User: What is the target?

Advisor: It is a Deinococcus protein of the nuclear transport factor 2 family, and the sequence may cover just one domain.

User: The target sequence is: MIEQLIQVYFDGLYTSDPQKLSRVFHPQAHYITPSQGDFLQLSLQAYLQRVSQRTSLEGSGFIRTDHIEQIELLTEDTALAVVKCSLPGRHFTDLLALVKTEGRWTIVSKVFHWEPLPDSERMTP
The starting design, a 67-residue minibinder, is: QKKPTVMIEYIPLKKGRAMLTLIKLVDGKQYQKTVIGPAEEIKKLAEKEAKKAKKKGDKVFFFQFFH

Backbone model:
């Protein structure tokens, strides 16, 4: 199911696990963001390489707030999802395009925007 | 004994700017602050905050999360 696929996607992001992410993305998937005013596009391989260079948030104490906002099944083999997550200092909104091939759902396009999270009132210098 | 965890993320931005995120995790509570400014100043602030946290004996993580 698409929901279970997206949970593996969230887990892969949180743990910085390129193996989990490679299982949910189509090999030809595109990673695209206009955040910060520049258009950035990566192949899946370039994206996973960058993920492999980062330390996992697992064991850090960081509190996840990831959730699925919308899933729209357009046909038996095409879908869209809007998902949200908050990672250290940033809030992300992802638009995911999904296809089903040979009985398996994968993400073929990840387009996202991010913005800084609001400051905490309790964290003062 | 519980030591606070301090997480520090430095993100370069366009036009010579950067974003610094400071996160402090204490007793299951998360506190955060974001500072944006000239990259050289933000880099110095990150180093200052890391040194301050290490002198207090806090756990310090430097990372850049790639979404």
């Amino acid at each position: 199911m698409i929901e279970q696929l997206i949970q593996v996607y969230f887990d892969g992001l949180y743990t910085s696990d390129p193996q989990k992410l490679s299982r949910v993305f189509h090999p030809q998937a595109h990673y695209i963001t206009p955040s910060q005013g520049d258009f950035l596009q990566l192949s899946l391989q370039a994206y996973l390489q960058r993920v492999s260079q980062r330390t996992s948030l697992e064991g850090s104490g960081f509190i996840r707030t990831d959730h699925i906002e919308q899933i729209e099944l357009l046909t038996e083999d095409t879908a869209l999802a809007v998902v949200k997550c908050s990672l250290p200092g940033r809030h992300f909104t992802d638009l995911l395009a999904l296809v089903k091939t040979e009985g398996r759902w994968t993400i073929v396009s990840k387009v996202f925007h991010w913005e800084p999270l609001p400051d905490s009132e309790r964290m003062t210098p | 004994q519980k030591k606070p965890t301090v997480m520090i993320e430095y993100i370069p931005l366009k036009k010579g700017r950067a974003m610094l995120t400071l996160i402090k995790l204490v007793d299951g509570k998360q506190y955060q602050k974001t500072v944006i400014g000239p990259a050289e100043e933000i880099k110095k602030l990150a180093e200052k905050e890391a040194k301050k946290a290490k002198k207090k004996g806090d756990k310090v993580f430097f990372f850049q999360f790639f979404h």
Where is the site?

Advisor: It is mostly loops, including target residues 54–57, 59–63, 88–89 and much of the C-terminal tail. Strands contribute Leu87, Arg90, Phe92, Trp114 and Pro116, and Arg50 and Gln53 are helical. Every structure here is computed, and each effect comes from a model's assessment of the interface, not from measurement.

User: What do Lys33Glu and His67Asn do to the starting binder?

Advisor: The mutant is predicted to bind more weakly. It reverses a charge in strand 3 and puts an amide at the C-terminus. Neither design has a reliable placement on the target, so contacts cannot explain the loss. The start remains the running best.

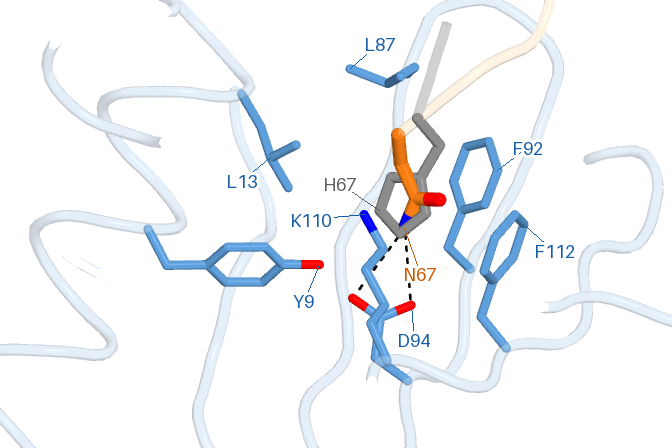
His67Asn with target Phe92, Asp94, Lys110 and Phe112, showing the old side chain in gray, the new in orange and target residues in blue. Here and below, any dashes link polar atoms that lie close in one sampled model; the description keeps to bonds found in a majority of the models.

User: What about Gln30Phe with Phe66Leu?

Advisor: Weaker binding is predicted. Strand 3 trades a polar amide for an aromatic ring, while the terminal loop loses a ring. The docking remains uncertain, and the pair is dropped.

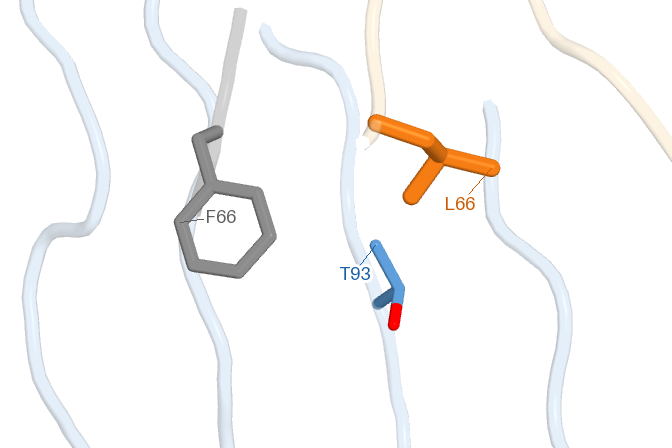
Phe66Leu near target Thr93, with the old binder superimposed on the new pose.

User: And Lys29Arg with Phe65His?

Advisor: Predicted binding is about the same. Strand 3 keeps its positive charge and strand 4 gets a more polar ring, with no dependable pose emerging. Neither is kept.

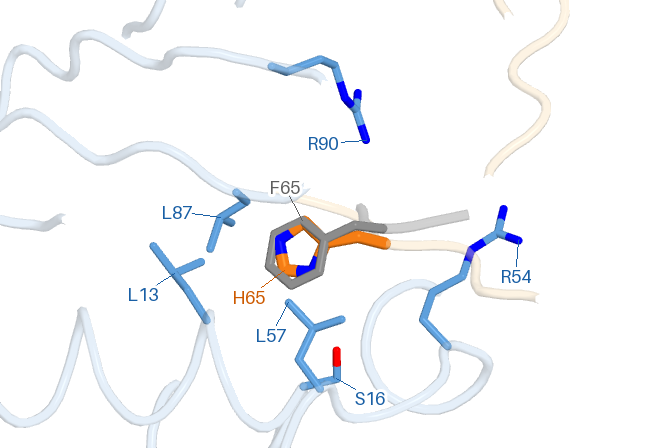
Phe65His with target Arg54, Leu57, Leu87 and Arg90.

User: What if Gln30Phe is paired with His67Asn?

Advisor: This mutant is predicted to bind more weakly than the start. Each substitution has now featured in losses with different partners, which casts suspicion on both, though there are no trustworthy contacts to supply a reason.

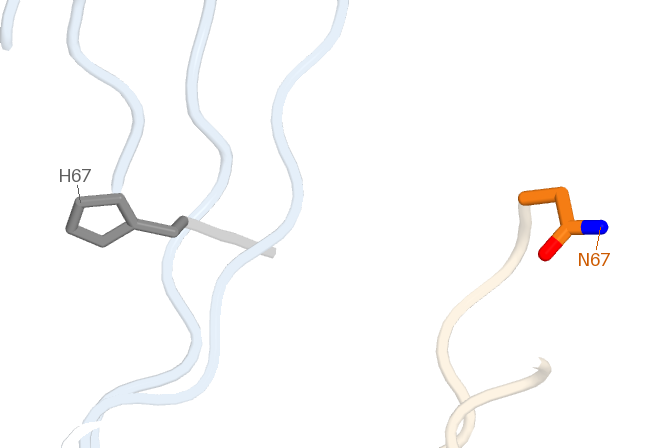
His67Asn with the old binder superimposed on the new pose and no target residue near enough to draw.

User: How do Glu9Ile and Lys33Arg fare?

Advisor: They weaken predicted binding. A branched hydrocarbon replaces an acid in strand 1, and strand 3 stays positive. The placement is still unresolved, and the start stands.

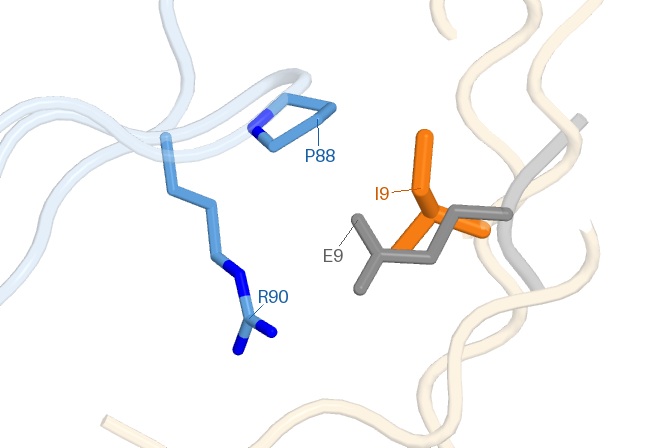
Glu9Ile beside target Pro88 and Arg90.

User: What happens with Leu13Tyr and Leu25Val?

Advisor: The prediction hardly moves. A larger side chain in strand 1 and a smaller one in strand 2 leave the docking unsettled, so neither is adopted.

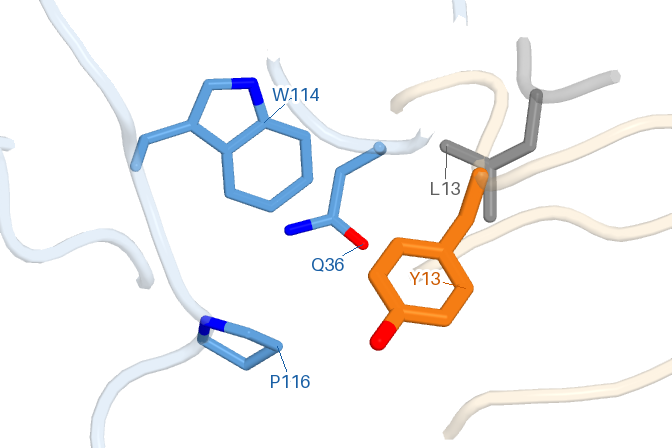
Leu13Tyr with target Gln36, Trp114 and Pro116.

User: And Lys33Arg with Ile36Phe?

Advisor: The mutant is expected to bind about as tightly as the start, which stays. Both positions lie in strand 3, and neither the guanidinium group nor the added ring yields a credible pose.

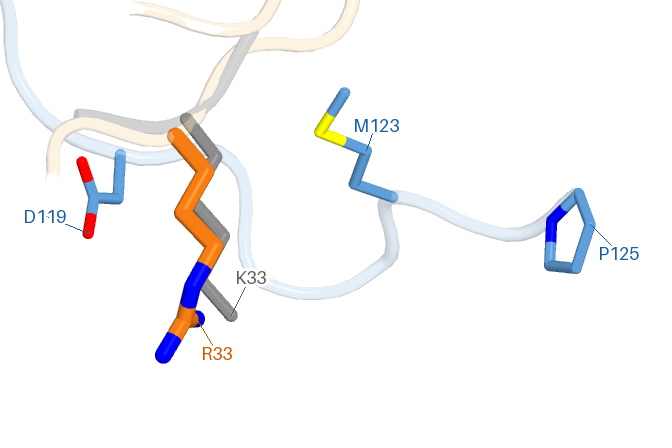
Lys33Arg near target Asp119, Met123 and Pro125.

User: What about Leu25Met and Phe65Ile?

Advisor: Predicted binding is essentially unchanged. Strands 2 and 4 each swap one hydrophobic side chain for another, the binder's position stays in doubt, and nothing carries forward.

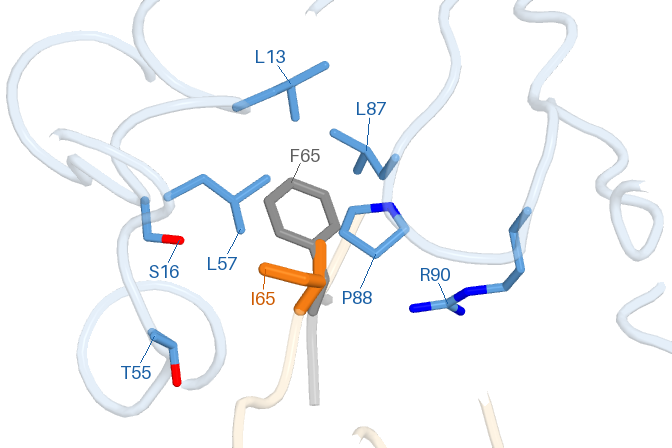
Phe65Ile with target Leu57, Leu87, Pro88 and Arg90.

User: What do Glu9Leu and Lys14Phe do?

Advisor: The model predicts weaker binding, so the start is retained. Both turn charged residues of strand 1 hydrophobic, but without a reliable pose the cause is unclear.

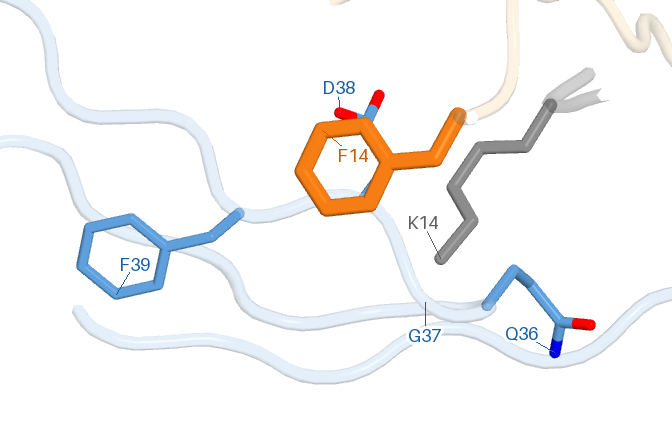
Lys14Phe beside target Gln36, Gly37, Asp38 and Phe39.

User: How about Leu25Ile and Phe65Tyr?

Advisor: This mutant is predicted to bind more tightly and becomes the running best. Where the start had no dependable pose, Ile25 in strand 2 now rests against target Gly61 and Phe62. Tyr65 in strand 4 lies against target Arg54, Leu87 and Phe92, and its backbone hydrogen-bonds to target Arg90.

Isoleucine favors strands and can cover a nonpolar patch, while tyrosine's ring and hydroxyl plausibly suit a mix of hydrophobic and charged neighbors. Finer shape may matter too, since the earlier pairs with Val25, Met25, His65 or Ile65 bring no gain. Neither substitution can be credited alone.

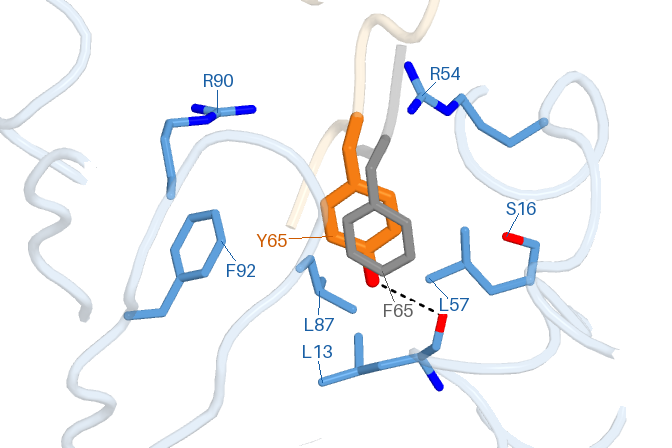
Phe65Tyr with target Arg54, Leu87, Arg90 and Phe92.

User: On that design, what do Glu9Asp and Gln30Phe do?

Advisor: The mutant is predicted to bind far more weakly and is discarded. In the running best, Glu9 forms a salt bridge with target Arg90, while Gln30 sits against target Phe62 and Ile63 and hydrogen-bonds to the latter's backbone. The mutant has no reliable pose. Aspartate has a shorter reach, and phenylalanine's ring cannot make that hydrogen bond, so either could contribute.

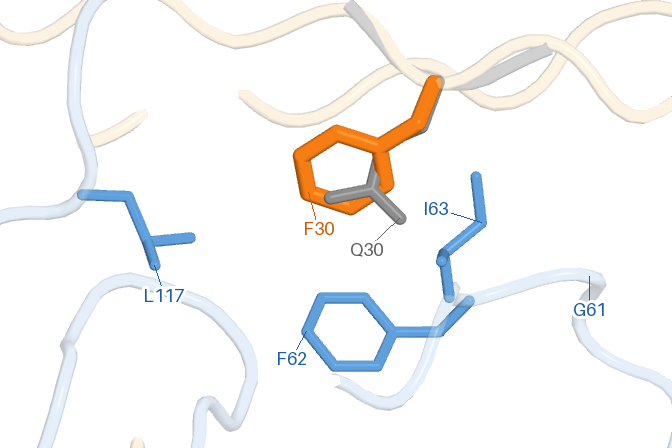
Gln30Phe near target Gly61, Phe62 and Ile63, with the mutant superimposed on the earlier pose.

User: And Leu13Asn with Leu22Ile?

Advisor: Predicted binding is weaker, and the running best holds. In strand 1, Leu13 grazes target Trp114, whereas Asn13 brushes target Asp38 instead. In strand 2, either side chain at 22 only skims target Met123. Losing a nonpolar neighbor for the tryptophan may matter, but such faint contacts explain little.

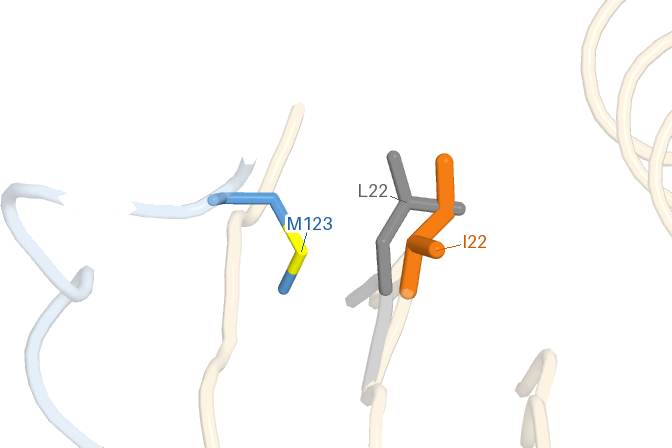
Leu22Ile beside target Met123.

User: What about Gly28Ala and Tyr31Leu?

Advisor: Together they are predicted to bind more weakly, so neither stays. Tyr31 in strand 3 spreads across target Ser120, Met123, Thr124 and Pro125, while Leu31 meets just Glu121 of the target. Loop residue 28 goes from grazing target Ile63 to a backbone hydrogen bond with target Thr124.

The tail's contacts rearrange. Binder Lys29 picks up target Met123 as binder Lys33 loses it. Binder Gln30 and Thr34 gain hydrogen bonds to the backbone of target Arg122 and Leu117, and binder Gln32 loses one to target Ser120. The new bonds apparently fail to compensate, perhaps because the tail fits better against a broad ring.

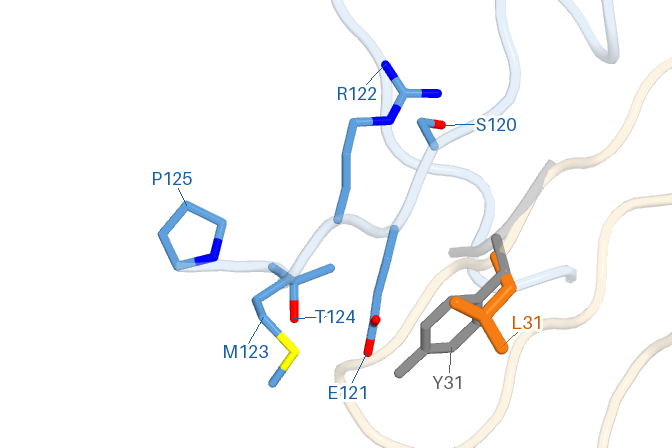
Tyr31Leu with the target stretch from Ser120 to Pro125.

User: What happens with Glu9Ala and His67Phe?

Advisor: Much tighter binding is predicted, making this the running best. Position 9 gives up its salt bridge with target Arg90, and the alanine nestles against target Pro88. His67 contacts target Leu13, Phe92, Asp94, Lys110 and Phe112, with hydrogen bonds to target Tyr47, Asp94 and Lys110. Phe67 leaves all of these and only grazes target Arg50.

Elsewhere, binder Ile23 gains contact with target Phe62, and the backbone of binder Phe62 hydrogen-bonds to target Thr55. Binder Tyr65 loses target Leu87 and its backbone bond to target Arg90, but hydrogen-bonds to the backbone of target Pro88. A small residue at 9, a released C-terminus, or both may let the sheet settle better against the target's loops.

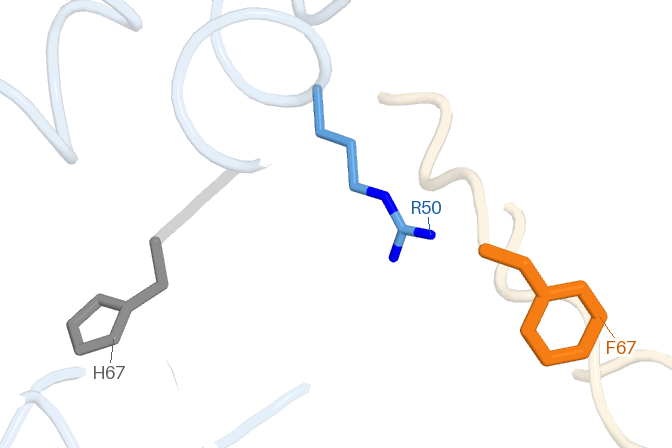
His67Phe near target Arg50, with the old binder superimposed on the new pose.

User: From there, what do Ile11Phe and Ile23Phe do?

Advisor: They make predicted binding far weaker and are not kept. Ile11 in strand 1 fits against target Arg90 and Trp114, and Ile23 in strand 2 against target Phe62 and Pro88. With both rings present, the model cannot place the binder reliably. The extra bulk may crowd an already close fit.

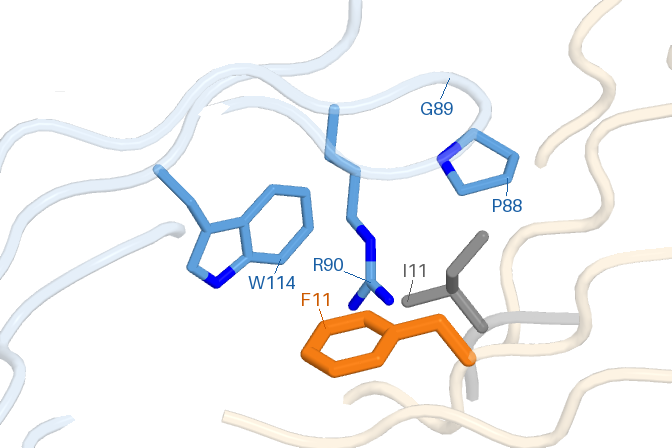
Ile11Phe with target Pro88, Gly89, Arg90 and Trp114.

User: And Met19Val with Thr34Arg?

Advisor: This mutant is also predicted to bind much more weakly, leaving the running best in place. Met19 in strand 2 reaches target Trp114 and Pro116, but the shorter valine keeps only the proline. Arg34 in strand 3 retains threonine's backbone bond to target Asp119 and adds hydrogen bonds to the backbone of target Pro116 and Leu117.

Binder Ile11 gains target Gly89, yet binder Val26 and Tyr31 lose target Pro125, and Tyr31 also loses target Ser120. The lost contact with the tryptophan and tail probably outweighs the added bonds.

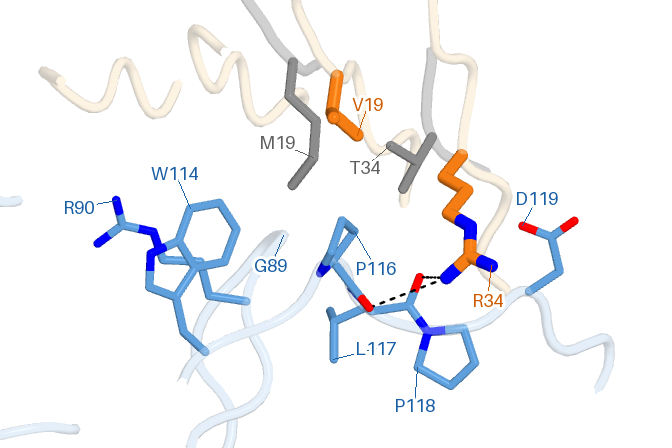
Thr34Arg and Met19Val with target Trp114, Pro116, Leu117 and Asp119.

User: How do Gln32Ile and Phe66Ser fare?

Advisor: Predicted binding falls steeply, and the pair is rejected. Gln32 in strand 3 lies against target Leu117, hydrogen-bonds to the backbone of target Pro118, and bonds through its own backbone to target Ser120. Phe66 in the terminal loop rests on target Gln53, with a backbone bond to target Arg50. The mutant's placement is unreliable. Isoleucine lacks the amide and serine lacks the ring, so either end of the interface could be loosened.

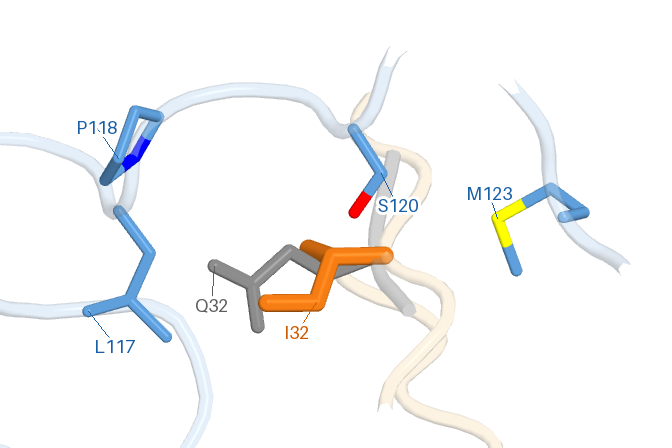
Gln32Ile near target Leu117, Pro118 and Ser120, with the mutant superimposed on the earlier pose.

User: What about Ala9His and Lys33Arg?

Advisor: The mutant is predicted to bind far more weakly and is set aside. Ala9 contacts target Pro88 and Lys33 contacts target Met123, but no dependable pose survives their replacement. Histidine may be too large beside the proline, although Arg33 could share responsibility.

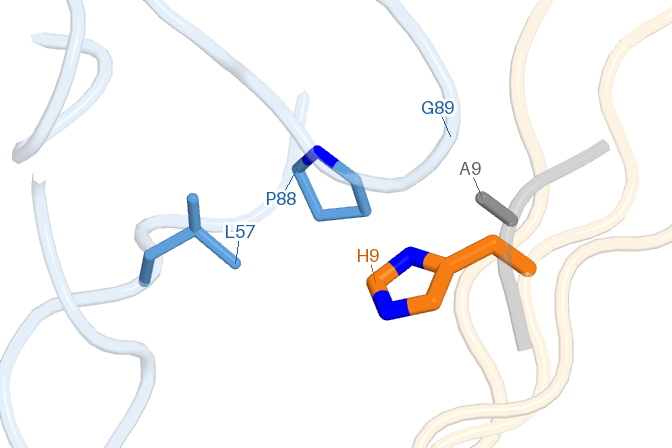
Ala9His with target Leu57, Pro88 and Gly89.

User: Which design is best overall?

Advisor: The one carrying Glu9Ala, Leu25Ile, Phe65Tyr and His67Phe. It is predicted to bind far more tightly than the start, with a confidently modelled interface.

Its sequence is: QKKPTVMIAYIPLKKGRAMLTLIKIVDGKQYQKTVIGPAEEIKKLAEKEAKKAKKKGDKVFFFQYFF

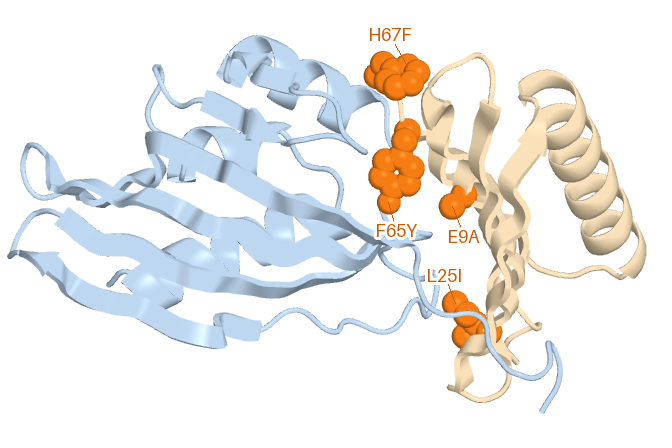
The final complex, with the target pale blue, the binder pale orange and side chains that differ from the start as orange spheres.

User: So what does this target want from a binder?

Advisor: The predictions favor a sheet with a largely nonpolar face, although paired substitutions make single-position preferences inferences. Binder Met7, Ala9, Ile23 and Ile25 cover the patch around target Phe62 and Pro88, with a small side chain favored at 9 and medium aliphatic ones at 23 and 25. Binder Ile11, Leu13 and the long Met19 meet target Trp114, and binder Lys14 forms a salt bridge with target Asp38.

Aromatics carry the other flank: binder Phe63 against target Arg54, Leu57, Leu87 and Pro88, binder Tyr65 against target Pro88 and Arg90, and binder Phe66 against target Gln53. Phenylalanine is retained at binder position 67 despite little contact. In strand 3, the predictions favor glutamines at 30 and 32 for bonding to target backbone, and a broad tyrosine at 31 for the target's tail.

They argue against added bulk at binder positions 9, 11 and 23, shorter side chains at 19, 31 and 66, and hydrophobic replacements for those glutamines, even though other positions welcome nonpolar contact. Extra hydrogen bonds are not favored when they come at the expense of close packing.